The target is the CRISPR-associated endoribonuclease Cas2 from Actinomycetota.

Target sequence: MARRRYLLAYDIRDERRLRAVANCVEGYGHRMQYSVFICDLSPAELVFLRTDIDQLICHSEDSIMLIDLGSSDNPSGIVFLGRHQRLPDRGATII

Starting nanobody, numbered sequentially along the chain: EVQLVESGGGLVQPGGSLRLSCTASGMISDITIMGWYRQAPGNQRELAATISKYGSTLYADSVKGRFTISRDKNTVYLQMNSLKPEDTAVYYCHLWGLTSGGRHEDYWGQGTQVTVSS

A model of the two together, with the target as the first chain:
């Protein structure tokens, strides 16, 4: 299973839904900021993440941004200012 | 550290049923995905069924309608009905989850043989 790195950011307008979405995304990735995660996902894992989030959000009020950062770990393309979490190490899993 | 214990395989006639189970134990804090892959002799390992901790499921087209995956915390079950000779394979339990080391890891069971033969 080849994994690609995604940046996931969300803006959830309800406190209960916010907690549910955050808990869900923690199962798939690593928190970088309050509502920003890095997720290293296979195609199947991405399908599960999108499906699980889709069941939790209010489509008229909430927004999710998912950006494909590719298969390479290129820190020079990401710039941090101020306090930040360390980017997770990327592992390739071959089955 | 992390151990997967599979059970429920065996020999069954075409049209029969089997129920696989797999329990994860050890140093794992959050299991996001559990499921089964299968491998027939001479073939690559392929997905049979997977389930997220939120209940979302994914099935291979070849088993859809006949297999049902379910999960109770760290135990995953596969109900296999209307079994065909083409379902003969070693079935491997798989999990993907967060370990104490702080990153998601894949873990595989040792496999259980399912044989469908008259």
């Amino acid at each position: 299973m080849a994994r690609r790195r995604y940046l996931l950011a969300y803006d959830i307008r309800d406190e209960r839904r916010l907690r549910a979405v955050a808990n869900c995304v923690e199962g798939y990735g690593h928190r970088m900021q309050y509502s920003v995660f890095i997720c290293d996902l296979s195609p199947a894992e991405l399908v599960f993440l999108r499906t699980d989030i889709d069941q939790l959000i209010c489509h008229s009020e909430d927004s999710i941004m998912l950006i494909d950062l590719g298969s390479s770990d290129n820190p020079s393309g990401i710039v941090f200012l101020g306090r930040h979490q360390r980017l997770p190490d990327r592992g390739a899993t071959i089955i | 550290e992390v151990q997967l214990v599979e059970s429920g395989g065996g020999l069954v006639q075409p049209g029969g049923s089997l129920r696989l189970s797999c329990t994860a134990s050890g140093m794992i804090s959050d299991i996001t995905i559990m499921g089964w892959y299968r491998q027939a002799p001479g073939n690559q390992r392929e997905l049979a069924a997977t389930i997220s901790k939120y209940g979302s499921t994914l099935y291979a087209d070849s088993v859809k309608g006949r297999f049902t995956i379910s999960r109770d915390k760290n135990t995953v079950y596969l109900q296999m009905n209307s079994l065909k000779p083409e379902d003969t394979a070693v079935y491997y339990c798989h999990l993907w989850g967060l370990t104490s080391g702080g990153r998601h890891e894949d873990y595989w069971g040792q496999g259980t043989q399912v044989t469908v033969s008259s």

All structures here, and every gain, loss or lack of change in binding, come from computation rather than measurement.

The first step makes two swaps in the nanobody's CDR2, Y54→E and L58→V. Y54 lies against the target's C24 and D52 and hydrogen bonds to the backbone of N23 and C24, while L58 rests on target F48. Computed binding goes down. Both new side chains keep their packing partners, but the hydrogen bonds vanish, and E54 probably suffers from placing a negative charge beside target D52.

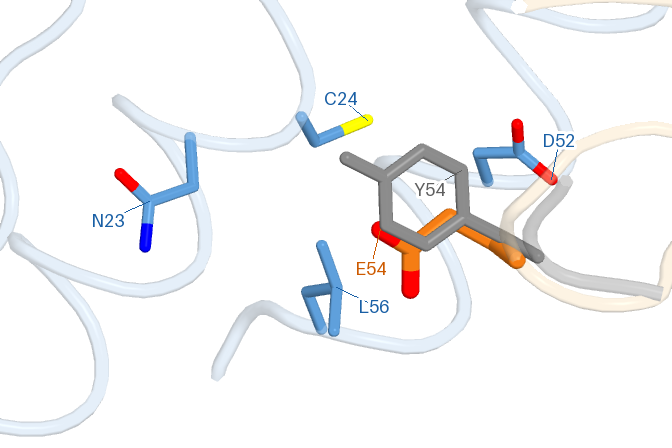
Y54→E beside target N23, C24 and D52, with the old side chain in gray, the new one in orange and target residues in blue. Each close-up shows one of several predicted models, with close polar atoms joined by dashes; the text goes by what most predictions agree on, which may be fewer bonds.

Next come T32→N, I51→L and S52→G. In CDR1, T32 touches the target's G27 and Y28 and bonds to the G27 backbone. In CDR2, I51 grazes target F48, and S52 sits against it while hydrogen bonding to target D52. The trio is predicted to be deleterious. N32 and L51 preserve the old contacts, but glycine gives up the D52 bond and most of the F48 contact, which may explain the loss.

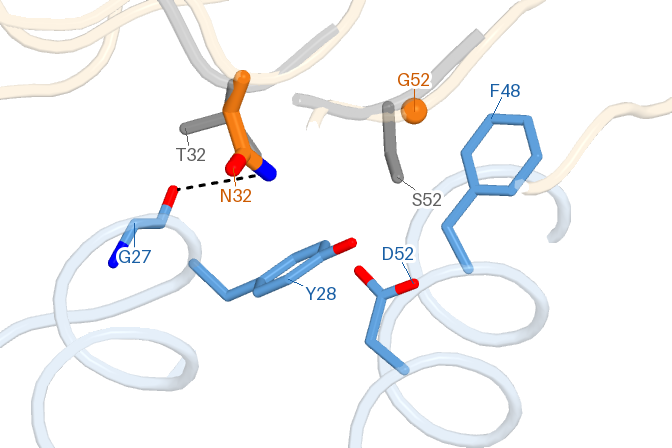
T32→N and S52→G with target G27, Y28, F48 and D52.

T50→F and S56→Y bring aromatic rings into CDR2. Both original residues contact target F48, and S56 also touches T51 and hydrogen bonds to D52. Predicted affinity decreases. Both rings meet F48, and Y56 extends to target V47, but the D52 bond is gone. The added nonpolar surface apparently does not make up for it.

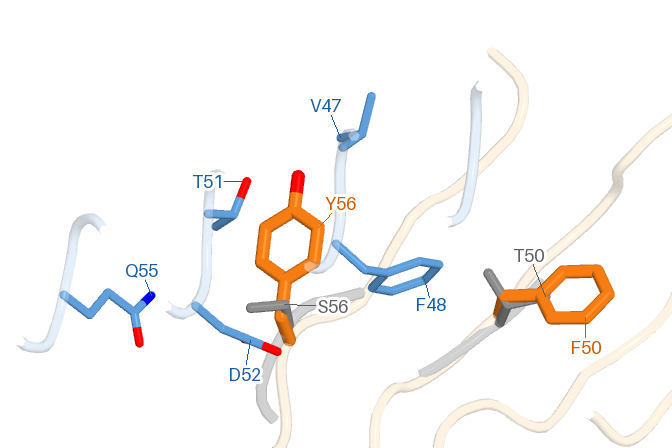
S56→Y and T50→F among target V47, F48, T51 and D52.

The following step combines T50→I, Y54→D and W96→Y. T50 leans on target F48, Y54 bonds to the N23 and C24 backbone, and W96 in CDR3 spans the target's R3, Y28 and E45. This is expected to reduce affinity sharply. No reliable binding geometry emerges, so any explanation is tentative: a smaller ring at 96 and an acid near target D52 are both suspects.

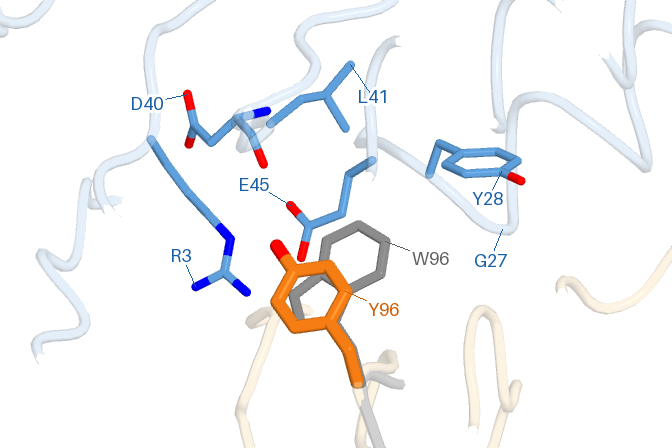
W96→Y laid onto the earlier design's pose, near target R3, Y28 and E45.

With Y54→F, L58→I and D106→F, the nanobody trades the tyrosine that bonds to the target backbone, a leucine on target F48, and a CDR3 aspartate that pairs with target R3 but sits near the like-charged E45. The set is predicted to be deleterious. F54 adds contact with target Y28 and I58 with V47, yet the tyrosine's hydrogen bonds and the salt bridge disappear. Those polar links may be worth more than relief from the repulsion with E45.

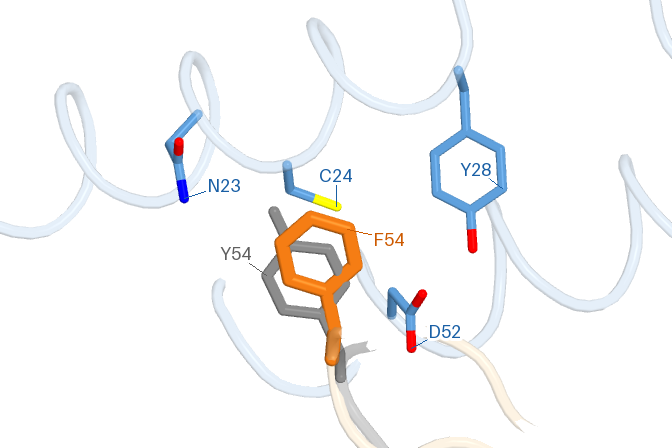
Y54→F with target N23, C24, Y28 and D52.

T50→P, S52→L and S56→A alter three small CDR2 residues around target F48, including both serines that hydrogen bond to D52. Computed binding goes down steeply. The complex cannot be placed with confidence. Plausibly, D52 is left short of partners while leucine crowds a space suited to serine.

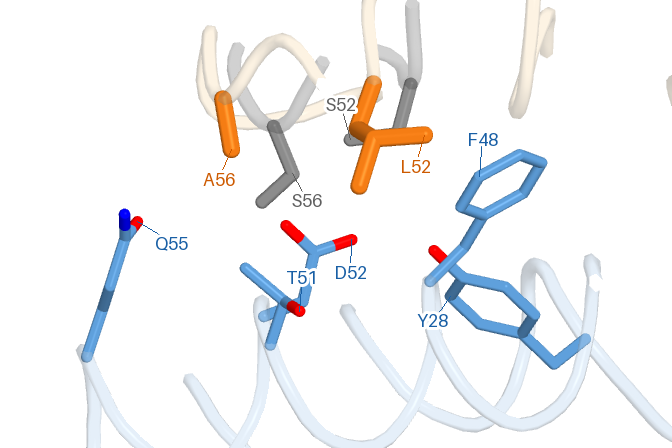
S52→L and S56→A near target F48, T51 and D52.

The swaps T57→Y and H94→I involve peripheral residues: T57 only brushes target F48, and H94 has no lasting contact with the target. Predicted affinity decreases. Neither replacement finds a new partner. Elsewhere, the nanobody's Y54 gains contact with target Y28 and its W96 loses R3, but the contacts offer no clear explanation.

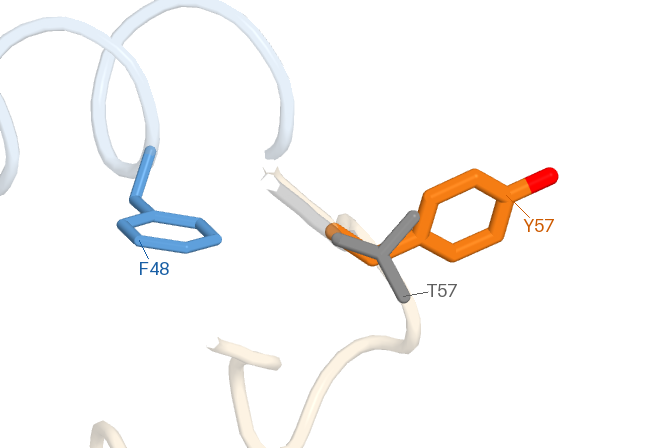
T57→Y beside target F48.

Another step makes T32→H, S52→E and T57→M. T32 bonds to the target's G27 backbone, S52 bonds to D52, and T57 lies at the fringe of F48. The combination is predicted to be strongly deleterious. There is no dependable model of the complex, though replacing a hydrogen bond donor with a longer, negative side chain next to target D52 is a likely problem.

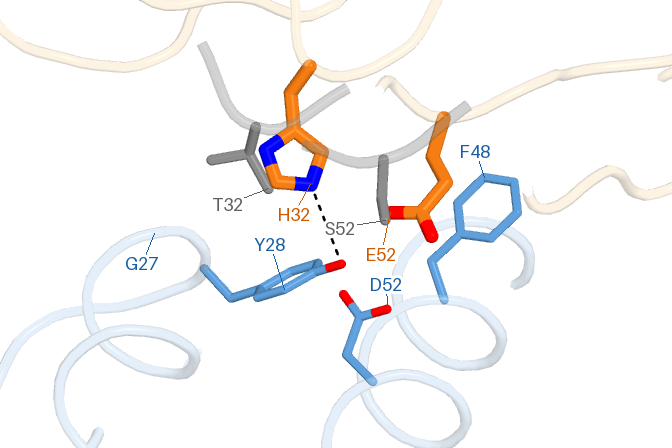
S52→E and T32→H with target G27, Y28, F48 and D52.

In CDR1, D30→N changes a residue that skims target G27, and T32→F replaces the threonine seated on G27 and Y28. These swaps are expected to reduce affinity. N30 makes no persistent contact, while F32 keeps only G27 and loses the hydrogen bond. Two CDR2 hydrogen bonds also drop out, suggesting that the bulky ring disturbs the neighboring loop's fit.

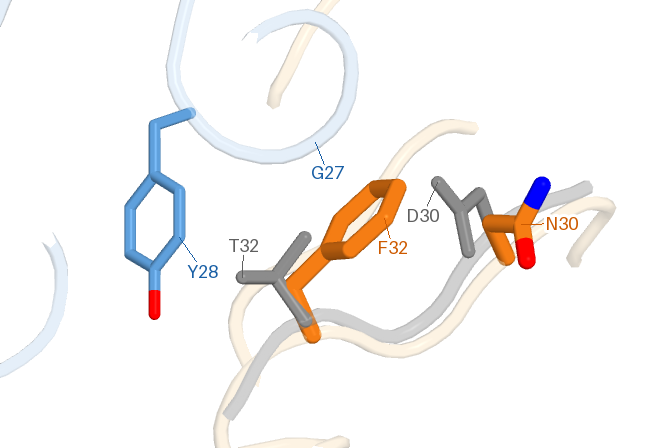
T32→F and D30→N next to target G27 and Y28.

T32→V and Y54→S remove two side chains that bond to the target backbone, the threonine at G27 and the tyrosine at N23 and C24. Computed binding goes up, and the variant becomes the working design. Valine, shaped much like threonine, still contacts G27 and Y28. S54 hydrogen bonds to target D52 as the nanobody's S52 lets go of it, and framework residues Y37 and W108 meet target M1. The old backbone bonds seem dispensable when compact replacements fit well, although neither swap can be credited alone.

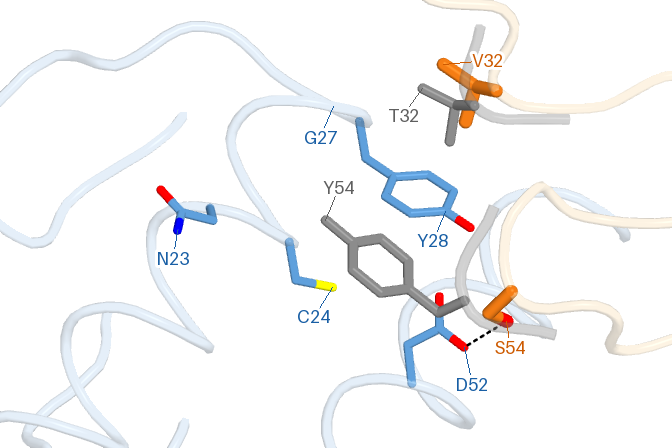
Y54→S and T32→V among target N23, C24, G27, Y28 and D52.

From this working design, V32→L lengthens the side chain on target G27 and Y28, and S54→G removes the hydroxyl bonded to D52. The pair is predicted to be deleterious. Leucine loses Y28 despite its greater size, and glycine has no stable target contact. Shape at 32 and a donor at 54 may both matter.

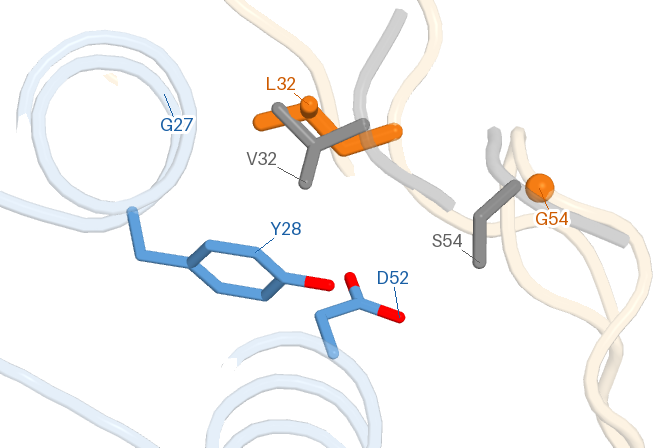
V32→L and S54→G with target G27, Y28 and D52.

Then come L58→F and W96→D. L58 now touches the target's A44 and F48, and W96 covers R3, Y28 and E45. Predicted affinity decreases dramatically. The bound arrangement becomes uncertain. Aspartate would strip away tryptophan's broad surface and bring negative charge toward target E45, though the larger ring at 58 could contribute too.

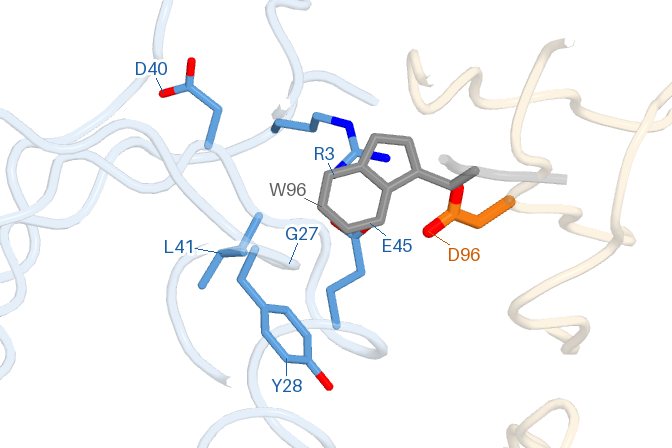
W96→D near target R3, Y28 and E45.

D30→R reverses the charge of a residue with only a glancing contact to target G27, while S56→N changes a serine that now just rests on F48. The step is expected to enhance affinity, and both swaps join the working design. R30 lies along G27 and reaches the backbone of target N23 with a hydrogen bond. N56 keeps F48 and bonds to D52, and the nanobody's L98 also settles against G27. The longer donors probably reach acceptors that the shorter residues were missing.

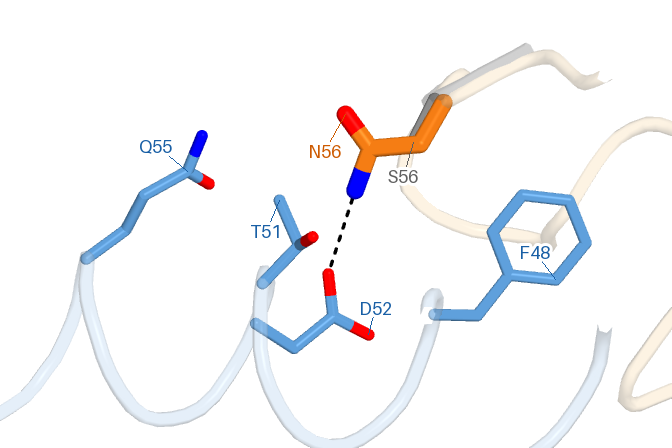
S56→N with target F48, T51, D52 and Q55.

The next pair is S52→L and R103→K. S52 sits against target F48, whereas R103 in CDR3 has no regular partner. Computed binding goes down by a wide margin. L52 still touches F48 and K103 comes faintly into contact with target D89, but the nanobody's S54 loses its bond to D52. As in the earlier variants with leucine or glutamate here, position 52 appears to lack room for a large side chain.

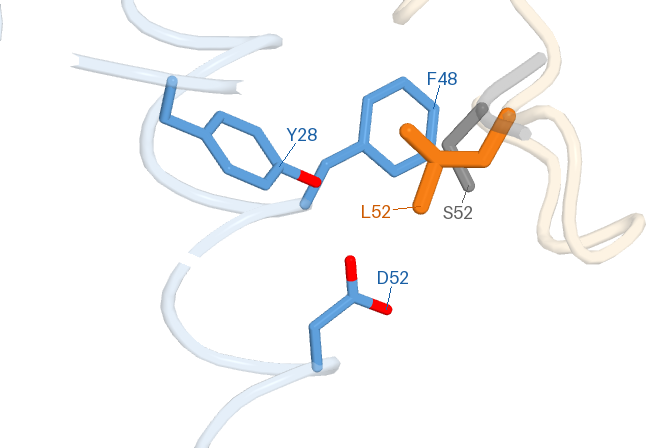
S52→L beside target Y28, F48 and D52.

R30→D and V32→T restore the starting CDR1 residues, replacing the arginine bonded to target N23 and the valine on G27 and Y28. Predicted affinity decreases. T32 recovers its bond to the G27 backbone, but D30 cannot donate a side-chain bond to N23, and the nanobody's L98 leaves G27. Arginine and valine together thus look preferable, with their individual shares unresolved.

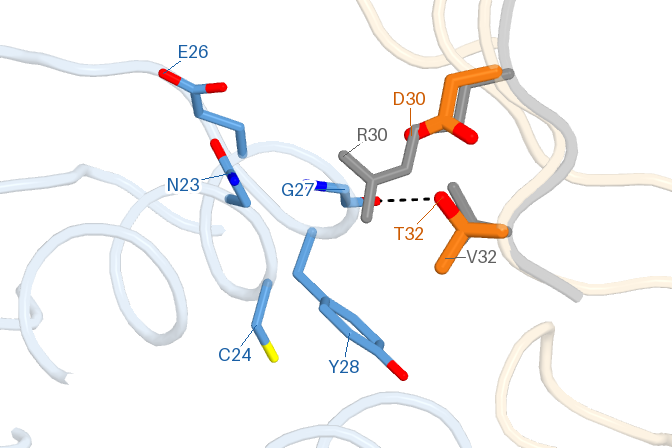
V32→T and R30→D near target N23, E26, G27 and Y28.

I33→T, T50→P and S52→A change three residues that all contact target F48, with I33 also touching E45. This step is predicted to be beneficial, and all three swaps are carried into the working design. Each replacement stays on F48, T33 no longer meets E45, and the nanobody's W96 gains target L41. Compact side chains may let F48 nestle more closely. P50 also appeared in a variant with a large predicted loss, so its companions there, L52 and A56, look the likelier causes.

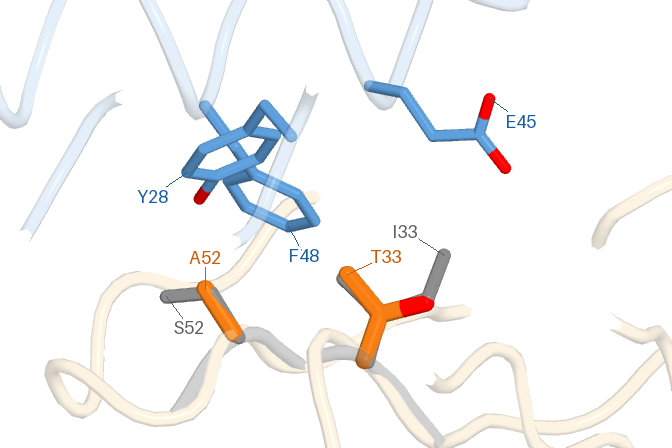
S52→A and I33→T with target Y28, E45 and F48.

In CDR3, W96→N replaces the ring spanning the target's R3, Y28, L41 and E45, and L98→H replaces a leucine on G27. The swaps are expected to reduce affinity greatly. N96 retains only faint contact with R3 and E45, and the nanobody shifts position. H98 bonds to the backbone of target E26 and G29, but the nanobody's V32 and H104 lose their holds on G27. New hydrogen bonds seem a poor substitute for tryptophan's broad packing.

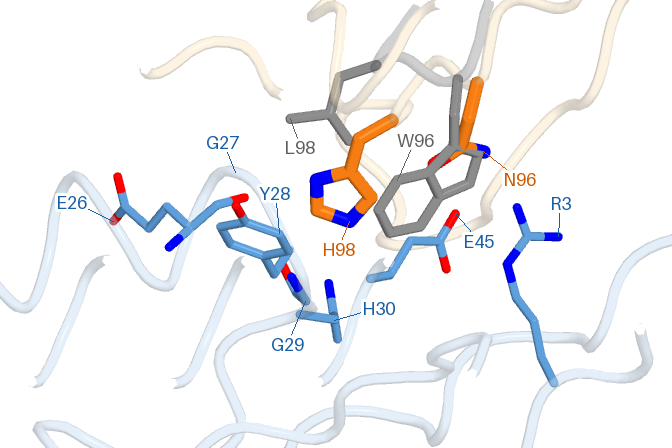
W96→N and L98→H among target R3, E26, G27, Y28, G29 and E45.

R30→L and H94→S exchange the arginine bonded to the target's N23 backbone and a histidine that now touches M1. Computed binding goes down. Leucine cannot make the hydrogen bond and hardly reaches target G27. S94 loses M1, as does the nanobody's Y37, so weakening at either site could be responsible.

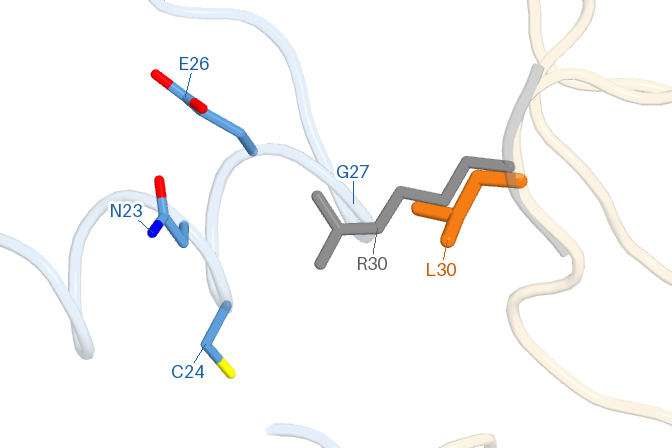
R30→L near target N23, C24, E26 and G27.

S54→T, N56→K and T57→Q rework part of CDR2. S54 and N56 both hydrogen bond to target D52, N56 also contacts F48, and T57 grazes that ring. Predicted affinity decreases. Both D52 bonds are lost, while Q57 adds nothing new. Lysine forms no salt bridge despite its complementary charge, suggesting that donor placement matters more here than charge alone.

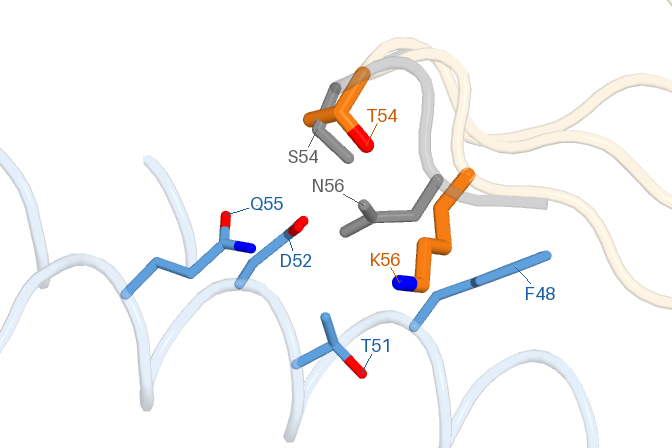
N56→K and S54→T with target F48, T51, D52 and Q55.

The best design overall is the one made by I33→T, T50→P and S52→A, which also carries D30→R, T32→V, Y54→S and S56→N. Its predicted binding is far better than that of the starting nanobody, and its interface is modelled with confidence.

Final sequence: EVQLVESGGGLVQPGGSLRLSCTASGMISRIVTMGWYRQAPGNQRELAAPIAKSGNTLYADSVKGRFTISRDKNTVYLQMNSLKPEDTAVYYCHLWGLTSGGRHEDYWGQGTQVTVSS

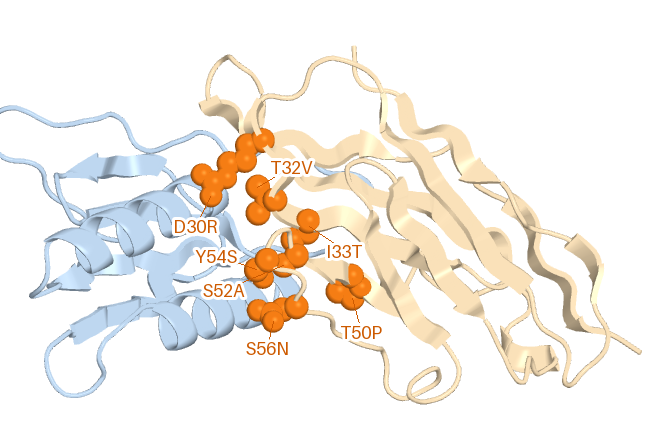
The final complex, with the target in pale blue, the nanobody in pale orange and the side chains that differ from the start as orange spheres.

For this target, the predictions favor surrounding F48 with compact side chains: the nanobody's T33, P50 and A52, with L58 extending to target A44 and V47. Target D52 is best served by short, neutral hydrogen bond donors, S54 and N56. Along the target's N23 to G29 stretch, the favored arrangement is a long donor at nanobody position 30, a small branched valine at 32, and L98 and H104 against G27, with the histidine bonding to its backbone. W96 supplies a broad aromatic surface across target R3, Y28, L41 and E45, while D106 pairs with R3, and Y37, H94 and W108 gather around target M1.

The predictions argue against bulk at nanobody positions 32 and 52, acidic side chains facing target D52, glycine at 52 or 54, and replacing W96. Because the swaps are tested in groups, these preferences are inferences, best supported where the same pattern recurs across several variants.